A binder at this site has to satisfy two kinds of chemistry at once. A helical surface rich in lysine and arginine lies beside strands bearing hydrophobic side chains, so charges need partners on one side while water must be excluded on the other. The target is a GST C-terminal domain-containing protein from oysters (Ostreidae), possibly just one domain of it, and the binder is a nanobody.

Target sequence: FTQSHQVNMDELNSLASYLGVSSGKLVLDAKEQIPVLKAGNGLTVRGLVSVAKQLVRQSETQELKGTTAEERAAIDQWLEYRVVQVDRSLQEKDVSTVLRDTNAYLSHHVYFVGYQPTLADIILYLGLYRIFEDLTFMEKQKYVHVCRWFSNMQSLFADKMSKKHIAFQRNKIFSGTGH

Starting nanobody: QVQLVESGGGLVQAGGSLRLSCAVSGRTDTIKQMGWFRQAPGKEREFVATIYVDDGDLLYADSVKGRFTISRDTAKNMVFLQMNSLKIEDTALYYCAVSTTGPLSLDDFKESYKYWGQGTQVTVSS

In silico complex, binder last:
Amino acid sequence: FTQSHQVNMDELNSLASYLGVSSGKLVLDAKEQIPVLKAGNGLTVRGLVSVAKQLVRQSETQELKGTTAEERAAIDQWLEYRVVQVDRSLQEKDVSTVLRDTNAYLSHHVYFVGYQPTLADIILYLGLYRIFEDLTFMEKQKYVHVCRWFSNMQSLFADKMSKKHIAFQRNKIFSGTGH
Amino acid sequence: QVQLVESGGGLVQAGGSLRLSCAVSGRTDTIKQMGWFRQAPGKEREFVATIYVDDGDLLYADSVKGRFTISRDTAKNMVFLQMNSLKIEDTALYYCAVSTTGPLSLDDFKESYKYWGQGTQVTVSS
């Protein structure tokens, strides 16, 4: 687990590829170490979440940000969770907390919000990708629900994002148990 | 279908503050973005600030970040621009505008705004 700022730039380019839109002039702000999307007219959008939302706004799939007020609020909460919890998981205890909490949530949910993939799923897939690269098979057995979710997300997103598929050998795959 | 009326412009000394208001009426349920633009003499109309209706996110031109604040009163269909630390180069005719579509890209941002007010003059003196 190393440079998160370069990872954020790669993630936003992957998102743009998935959406079929140009990432424009995406740069890393030297002072604040955050991604910035610049236009030739001087307009800028700053930060992982704000740039991700801007890319969705420029795509044909604006519904990824939610179609009801309740969905939009829930998606925004998971986007904040990505920045506040996932990106700040610097120690192994913090990573375990993120895995435990997302695993518990996904025991009753197929997607993070609603009944179809949203920007919450995409941003959390991208944010958790490096954690899943380092998971052992014993840990994958421990976190079966988030592993099932991640496997499903990579079947939806990985090829368009040019990401390698992570192996979940011999893991059981669960669908949600709640209604 | 949407009508916009700006108010609150005037003459102010450099370093001073001014608050612009925009009353929005008509088919307000179709609005996706609400914002402010400005036009100085001999220049093209330029973006100042916007609010995205769906999630309340804000966007500012780099030239006004930290000095200007956009806000809205959803109950009254009002949008506001609080302008602090005003500079002579902020002198312009300020327009309230709304979009019923999202922007195609940041480079085409202005073109997505279909409904405009008549403008309110802000003049900053030394």

Every structure and outcome here comes from prediction, and no binding has been measured. Residues are numbered sequentially along each chain, without an antibody numbering scheme.

At the start, the binder's CDR2 aspartates D54, D55 and D57 face the target's K53, R57, K65 and R72. The binder's F47, L59, L106 and F109 cover the strands around target L43. Each mutant is made from, and compared with, the best design so far, called the template.

## P103K

The binder's P103, in CDR3, only grazes target R57 and Q58. If the binder carried P103K, would its predicted binding get stronger?

Yes, it is predicted to get stronger. The lysine lies against target Q58 and forms a salt bridge with target E60. Binder L106 gains a backbone hydrogen bond to target G40 but loses some packing. The likely benefit is that lysine reaches an acidic spot on this largely basic surface, which proline cannot do. P103K enters the template.

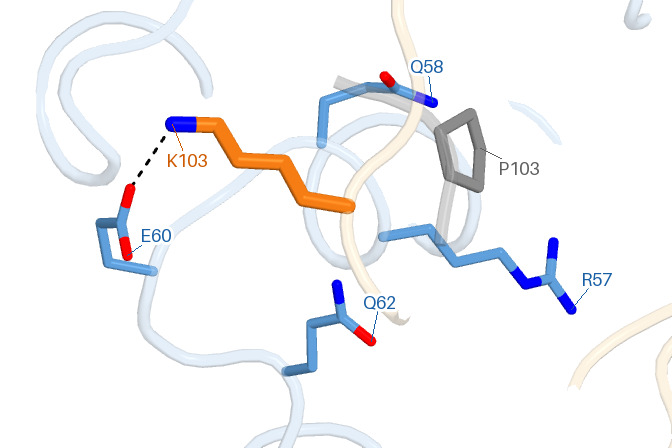
P103K near target R57, Q58, E60 and Q62, with the old binder laid onto the new pose, the old side chain in gray, the new one in orange and target residues in blue. Only one of the repeated predictions is pictured each time, with dashes for its possible hydrogen bonds; the text counts only contacts that most of the models share.

## G102D

Next door, the binder's G102 makes only glancing contact with target R57 and Q62. Is G102D a help, a hindrance, or neither?

A hindrance, by the prediction. The aspartate rests against target Q62 without finding a charged partner, and binder D55 loses its salt bridge to target K65. In this setting the new charge may cost more than it returns. The template stays as it is.

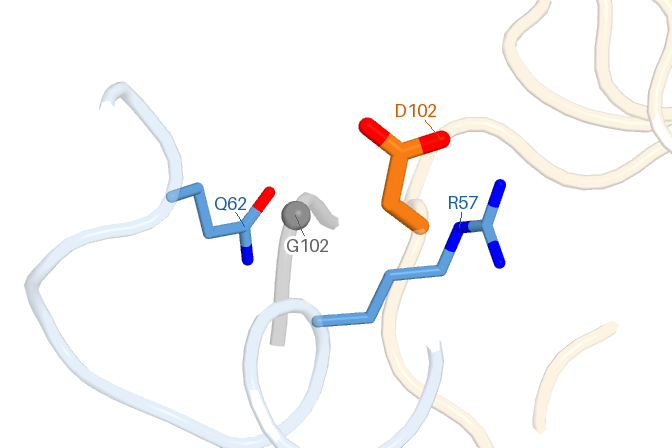
G102D beside target R57 and Q62.

## G102D/F109L

This mutant pairs G102D with a second CDR3 mutation. Binder F109 sits against target N41 and L43, and its backbone hydrogen-bonds to N41. Does G102D/F109L strengthen binding?

Yes, it strengthens the modelled binding. L109 contacts target A39 and L43, while binder D102 and D54 both form salt bridges with target R57. Since G102D alone is a setback, F109L makes the difference here, perhaps because the smaller side chain lets the loop settle differently. F109L is not tested without the aspartate, and both are carried forward.

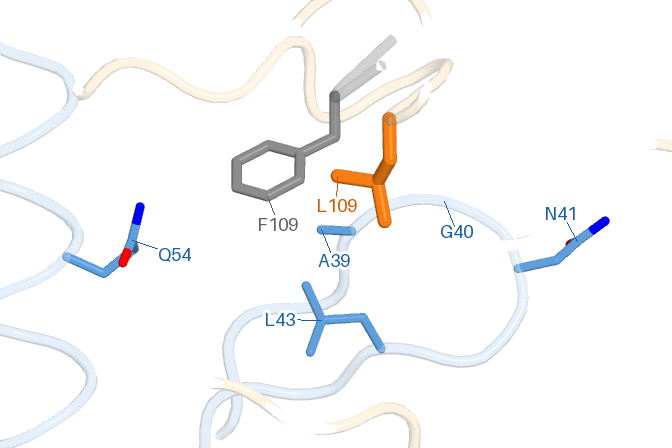
F109L among target A39, G40, N41, L43 and Q54.

## Y52L

In CDR2, the binder's Y52 lies against target R57 and hydrogen-bonds to target Q54. If we introduce Y52L, should we expect the binder to improve?

No, expect a decline. Leucine still touches R57, but the bond from this position to Q54 is gone. Despite new hydrogen bonds elsewhere, binder D54 and D102 lose their salt bridges to R57, and D54 also loses target K65. A branched aliphatic side chain is probably a poorer partner than a flat ring for arginine's guanidinium group. The template keeps Y52.

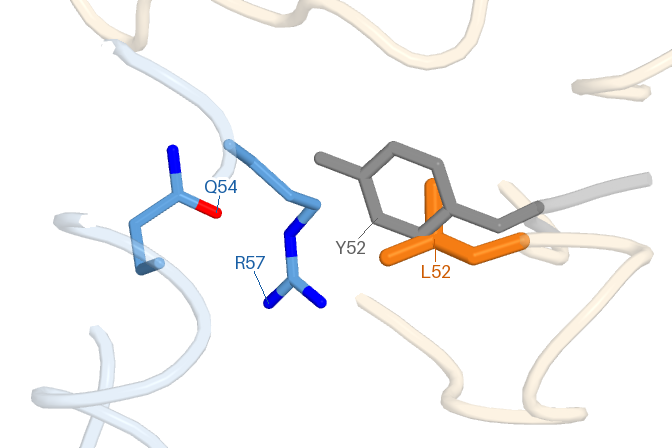
Y52L beside target Q54 and R57.

## Y52D/D55E

Binder Y52 contacts target Q54 and R57, and binder D55 forms salt bridges with target R57 and K65. Would Y52D/D55E make binding stronger?

No, it is predicted to be far weaker. The mutant has no reliable placement on the target, so its contacts cannot be read. Losing the ring and crowding more acid into an already acidic loop could be responsible, but the two mutations cannot be separated. Neither is kept.

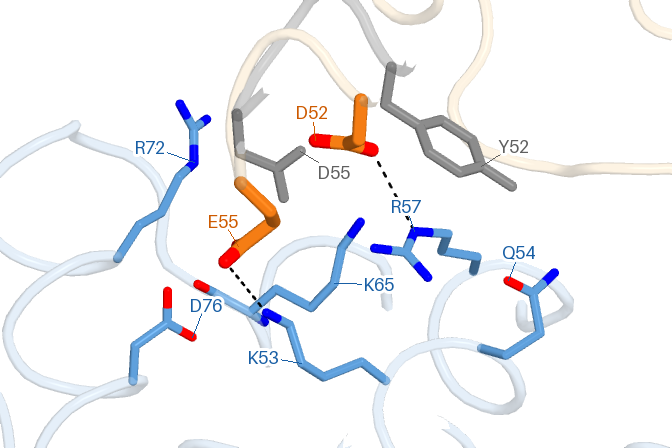
Y52D/D55E with target K53, Q54, R57, K65, R72 and D76.

## Y52F

Y52F removes only the hydroxyl from the binder tyrosine that touches target R57 and bonds to target Q54. What is the verdict: help, hindrance, or neither?

A predicted help. F52 stays against R57, and target Q54 now bonds to the backbone of binder L104. Binder D54 trades target R57 and K65 for a salt bridge with target R72, and D55 also lets go of target K65. In the framework, the binder's own K65 gains a hydrogen bond to target T44.

The leucine mutant gains those same two hydrogen bonds yet fares worse, which suggests that the ring is what matters and the hydroxyl is dispensable. Y52F joins the template.

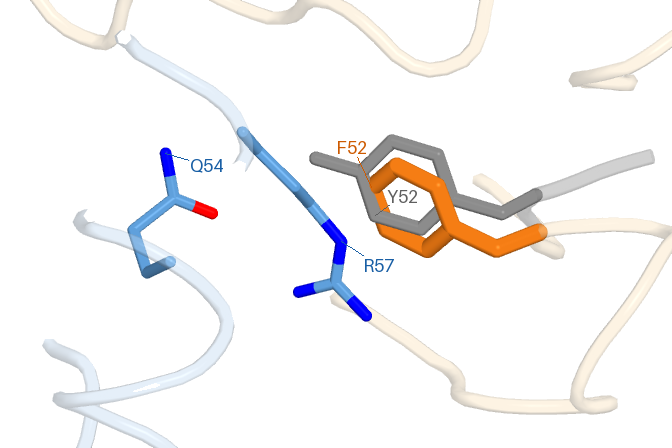
Y52F beside target Q54 and R57.

## S112N/K114D

The binder's S112 and K114, late in CDR3, have no lasting contact with the target. Does S112N/K114D strengthen binding?

No, computed binding stays about the same. Neither new residue engages the target, which probably explains the indifference. The contacts of binder K65 with target T44 and binder L106 with target L43 drop out at no evident cost. The template is unchanged.

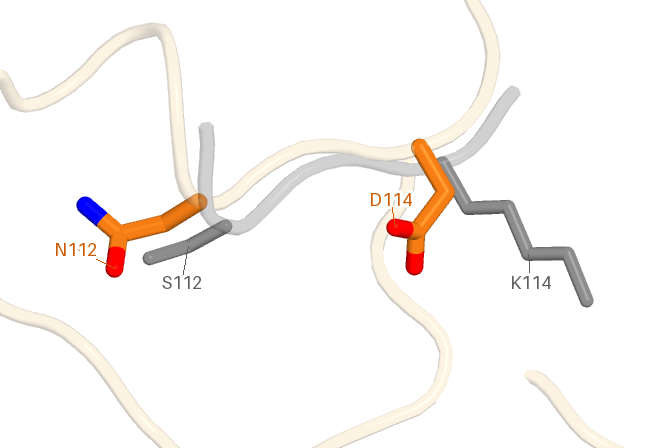
S112N/K114D, with no target residue close enough to draw.

## L104F

Binder L104, in CDR3, uses its backbone to hydrogen-bond to target Q54 and to the backbone of target R57. Should we expect an improvement from L104F?

No, a decline is expected. Both bonds survive, the ring adds packing against R57, and binder D55 regains target K65. These contacts do not explain the result, though a bulky ring may sit awkwardly where the backbone approaches the helix so closely. L104 stays.

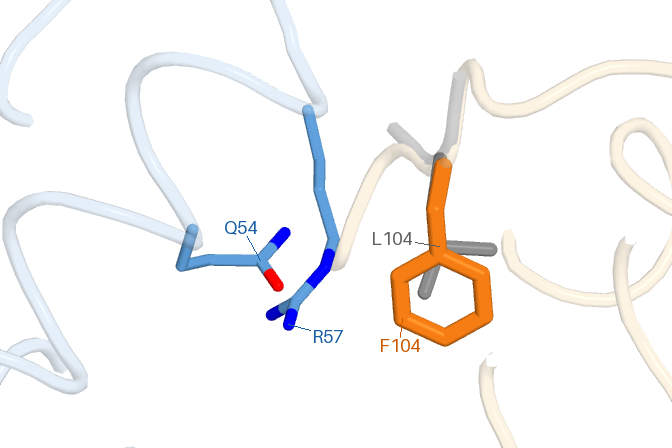
L104F beside target Q54 and R57.

## L59Q

The binder's L59, in CDR2, rests on target L43. If the binder carried L59Q, would it hold the target more strongly?

No, the prediction is much weaker binding. Glutamine touches target L43 and V45, but the binder shifts. Its salt bridges rearrange, with D54 losing target R72 and D57 losing target K53, and binder K65 comes near the like charge of target R46. A polar amide is probably a poor cover for this hydrophobic patch. The mutation is dropped.

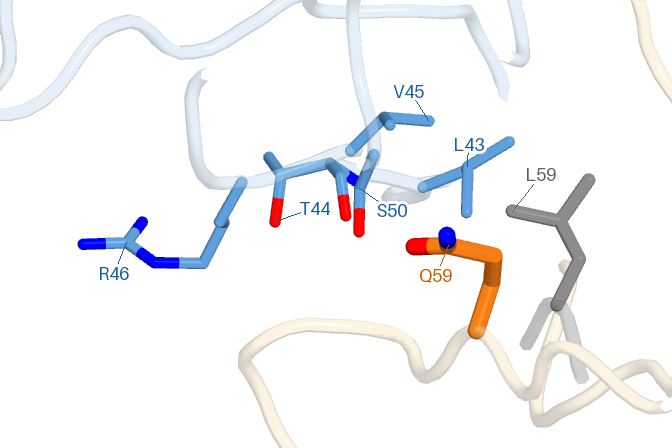
L59Q near target L43, T44, V45, R46 and S50.

## K103R/S105P

In CDR3, binder K103 pairs with target E60, while binder S105 just brushes target Q58. Does K103R/S105P count as a help, a hindrance, or neither?

A large hindrance, as modelled. R103 keeps the salt bridge and adds contacts with Q58, and the backbone of P105 bonds to that of target G40. However, the binder moves: its R45 and F47 gain backbone bonds to target N41, while its D62 leaves target G42 and its D54 leaves target R72. This mutant alone cannot assign the blame, and neither mutation is kept.

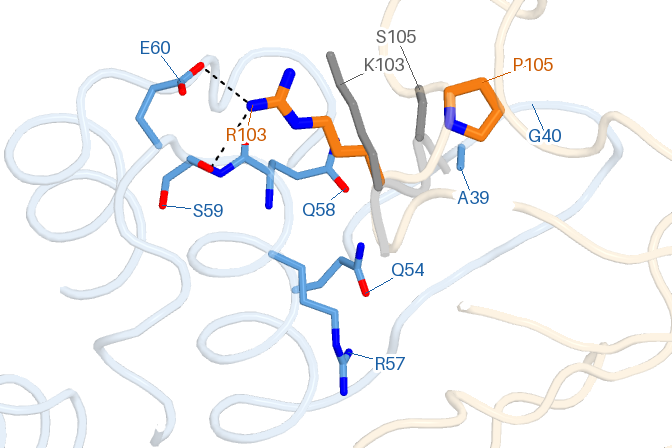
K103R/S105P near target G40, Q58 and E60, with the old binder laid onto the new pose.

## K103R

Here only the binder lysine paired with target E60 changes. Does K103R by itself strengthen binding?

No, predicted binding gets weaker. Arginine keeps the E60 salt bridge, lies against target Q58 and hydrogen-bonds to its backbone. The contacts offer no explanation for the decline, but positive charge alone is evidently not the whole requirement. The template retains lysine.

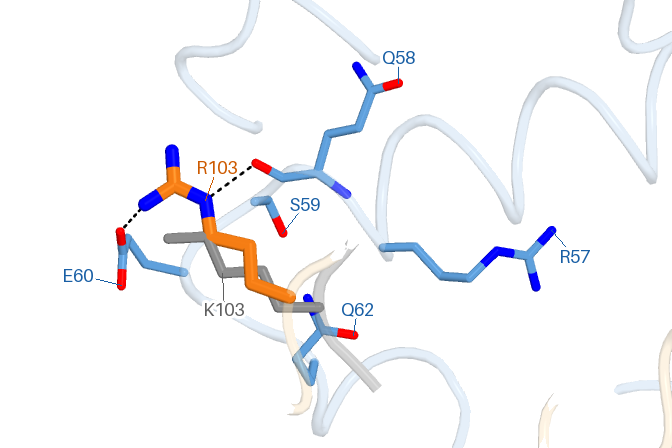
K103R near target R57, Q58, S59, E60 and Q62.

## S105P

Binder S105 has only its faint contact with target Q58. If we introduce S105P alone, should the binder improve?

No, expect it to decline. The backbone bond to target G40 appears again, and so does a shift in position, with binder D62 losing target G42 and binder D54 losing target R72. Proline restricts the backbone and may force CDR3 into a shape that moves the whole nanobody. Each half of K103R/S105P is thus unfavorable on its own, and S105 stays.

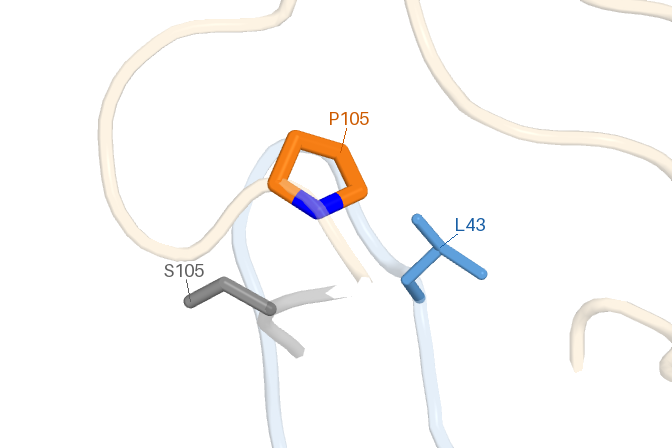
S105P with target L43, the old binder laid onto the new pose.

## E111A

The binder's E111, in CDR3, makes no persistent contact with the target. Would binding get stronger with E111A?

No, it is predicted to stay about the same. Alanine makes no regular contact either, so this charge seems to contribute little despite the basic target. The template keeps E111.

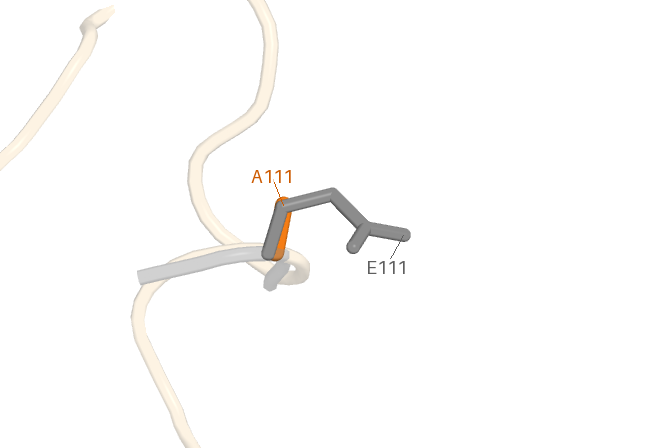
E111A, with no target residue close enough to draw.

## L104Y

Binder L104 holds target Q54 and R57 through backbone hydrogen bonds. Is L104Y helpful, harmful, or neither?

Strongly harmful, in the prediction. Tyrosine lies against both residues, hydrogen-bonds to Q54 and keeps the backbone bond to R57. Farther away, binder D54 swaps target R72 for target K65, and binder D62 loses target G42. Together with L104F, this suggests that an aromatic ring here fits poorly with the rest of the interface, whatever it adds locally. The mutation is not kept.

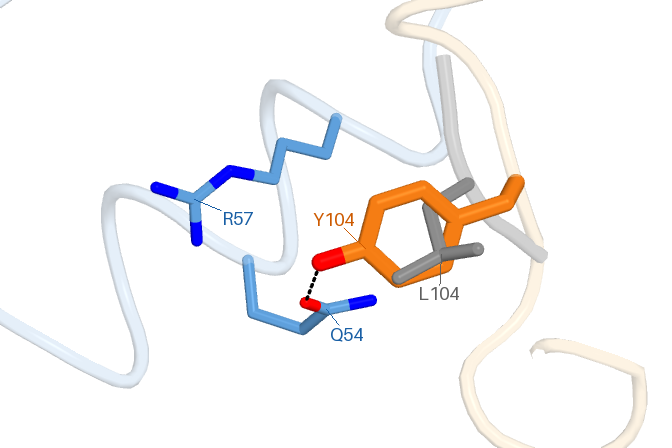
L104Y beside target Q54 and R57.

## K114D

This mutant reverses the charge of binder K114, which has no stable contact with the target. Does K114D alone strengthen binding?

No, modelled binding is about the same. The aspartate finds no partner, and binder L59 loses its contact with target L43 without a clear penalty. As with S112N/K114D, extra negative charge away from the interface appears to achieve little. The template stands.

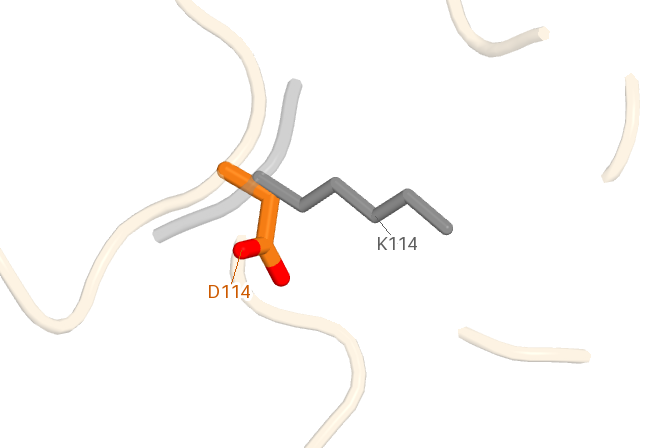
K114D, with no target residue close enough to draw.

## D102S

In the current template, binder D102 rests against target Q62 and has no salt bridge. Should we expect D102S to improve the binder?

No, expect a steep decline. Serine hardly reaches target R57 or Q62, and binder D54 loses target R72, although D55 regains target K65. Aspartate may help position the loop near the basic helix. Because G102D alone was unfavorable earlier, its value seems to depend on the surrounding residues. D102 stays.

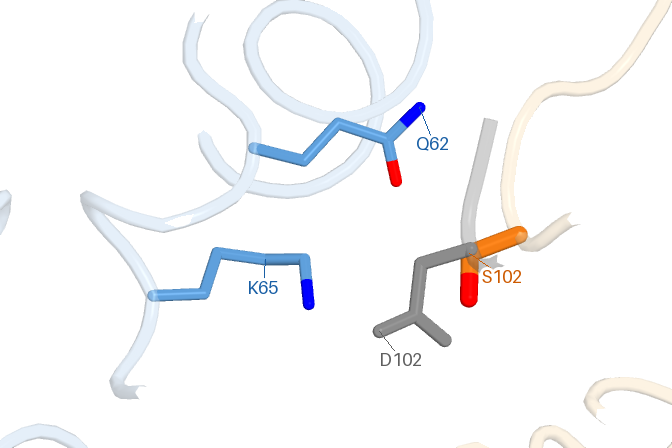
D102S near target Q62 and K65.

## L104T/L109S

Binder L104 makes backbone bonds to target Q54 and R57, and binder L109 sits on target L43. If the binder carried L104T/L109S, would binding get stronger?

No, it is predicted to weaken greatly, and no dependable binding arrangement emerges. Replacing two leucines with small polar residues may remove both cover for L43 and support for CDR3, but their separate effects are unknown. Neither mutation is carried forward.

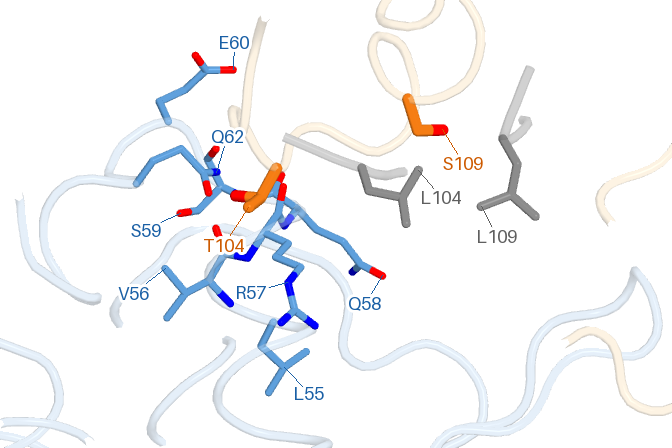
L104T/L109S laid onto the template's pose, near target R57, Q58, E60 and Q62.

## What this target wants

The best design overall carries Y52F/G102D/P103K/F109L. It is predicted to be far better than the starting nanobody, and its interface is modelled with confidence.

Final nanobody: QVQLVESGGGLVQAGGSLRLSCAVSGRTDTIKQMGWFRQAPGKEREFVATIFVDDGDLLYADSVKGRFTISRDTAKNMVFLQMNSLKIEDTALYYCAVSTTDKLSLDDLKESYKYWGQGTQVTVSS

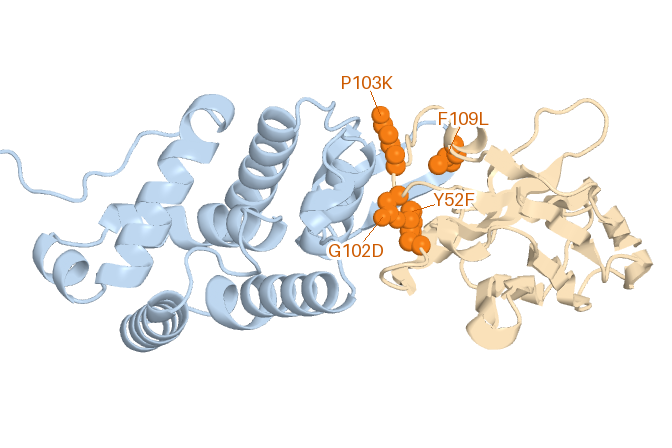
The whole final complex, with the target in pale blue, the binder in pale orange and the side chains that differ from the start as orange spheres.

On the helical side, the predictions favor a plain aromatic ring at binder position 52 against target R57. Around it, binder D55 and D57 pair with R57, D57 also with target K53, and D54 with target R72. That last bridge disappears in several of the poorest mutants, though it may be a sign of good placement rather than the cause. In CDR3, the favored residues are aspartate at 102 by target Q62, in the company of L109, and lysine at 103 facing target E60. Leucine is preferred at 104, where the backbone bonds to target Q54 and R57.

On the strand side, the predictions favor hydrophobic cover for target L43, supplied by binder F47, L59, L106 and L109, with L106 also reaching target L37 and A39. The framework contributes too, with binder D62 holding target G42 and T44, and binder K65 bonding to T44.

The predictions argue against binder leucine at 52, glutamine at 59, serine at 102, arginine at 103, aromatic rings at 104 and proline at 105, as well as the pairs Y52D/D55E and L104T/L109S. The mutations tried at 111, 112 and 114 make little difference. Several unfavorable mutants add contacts at the mutated position, so a new contact is best judged by what happens to the rest of the interface.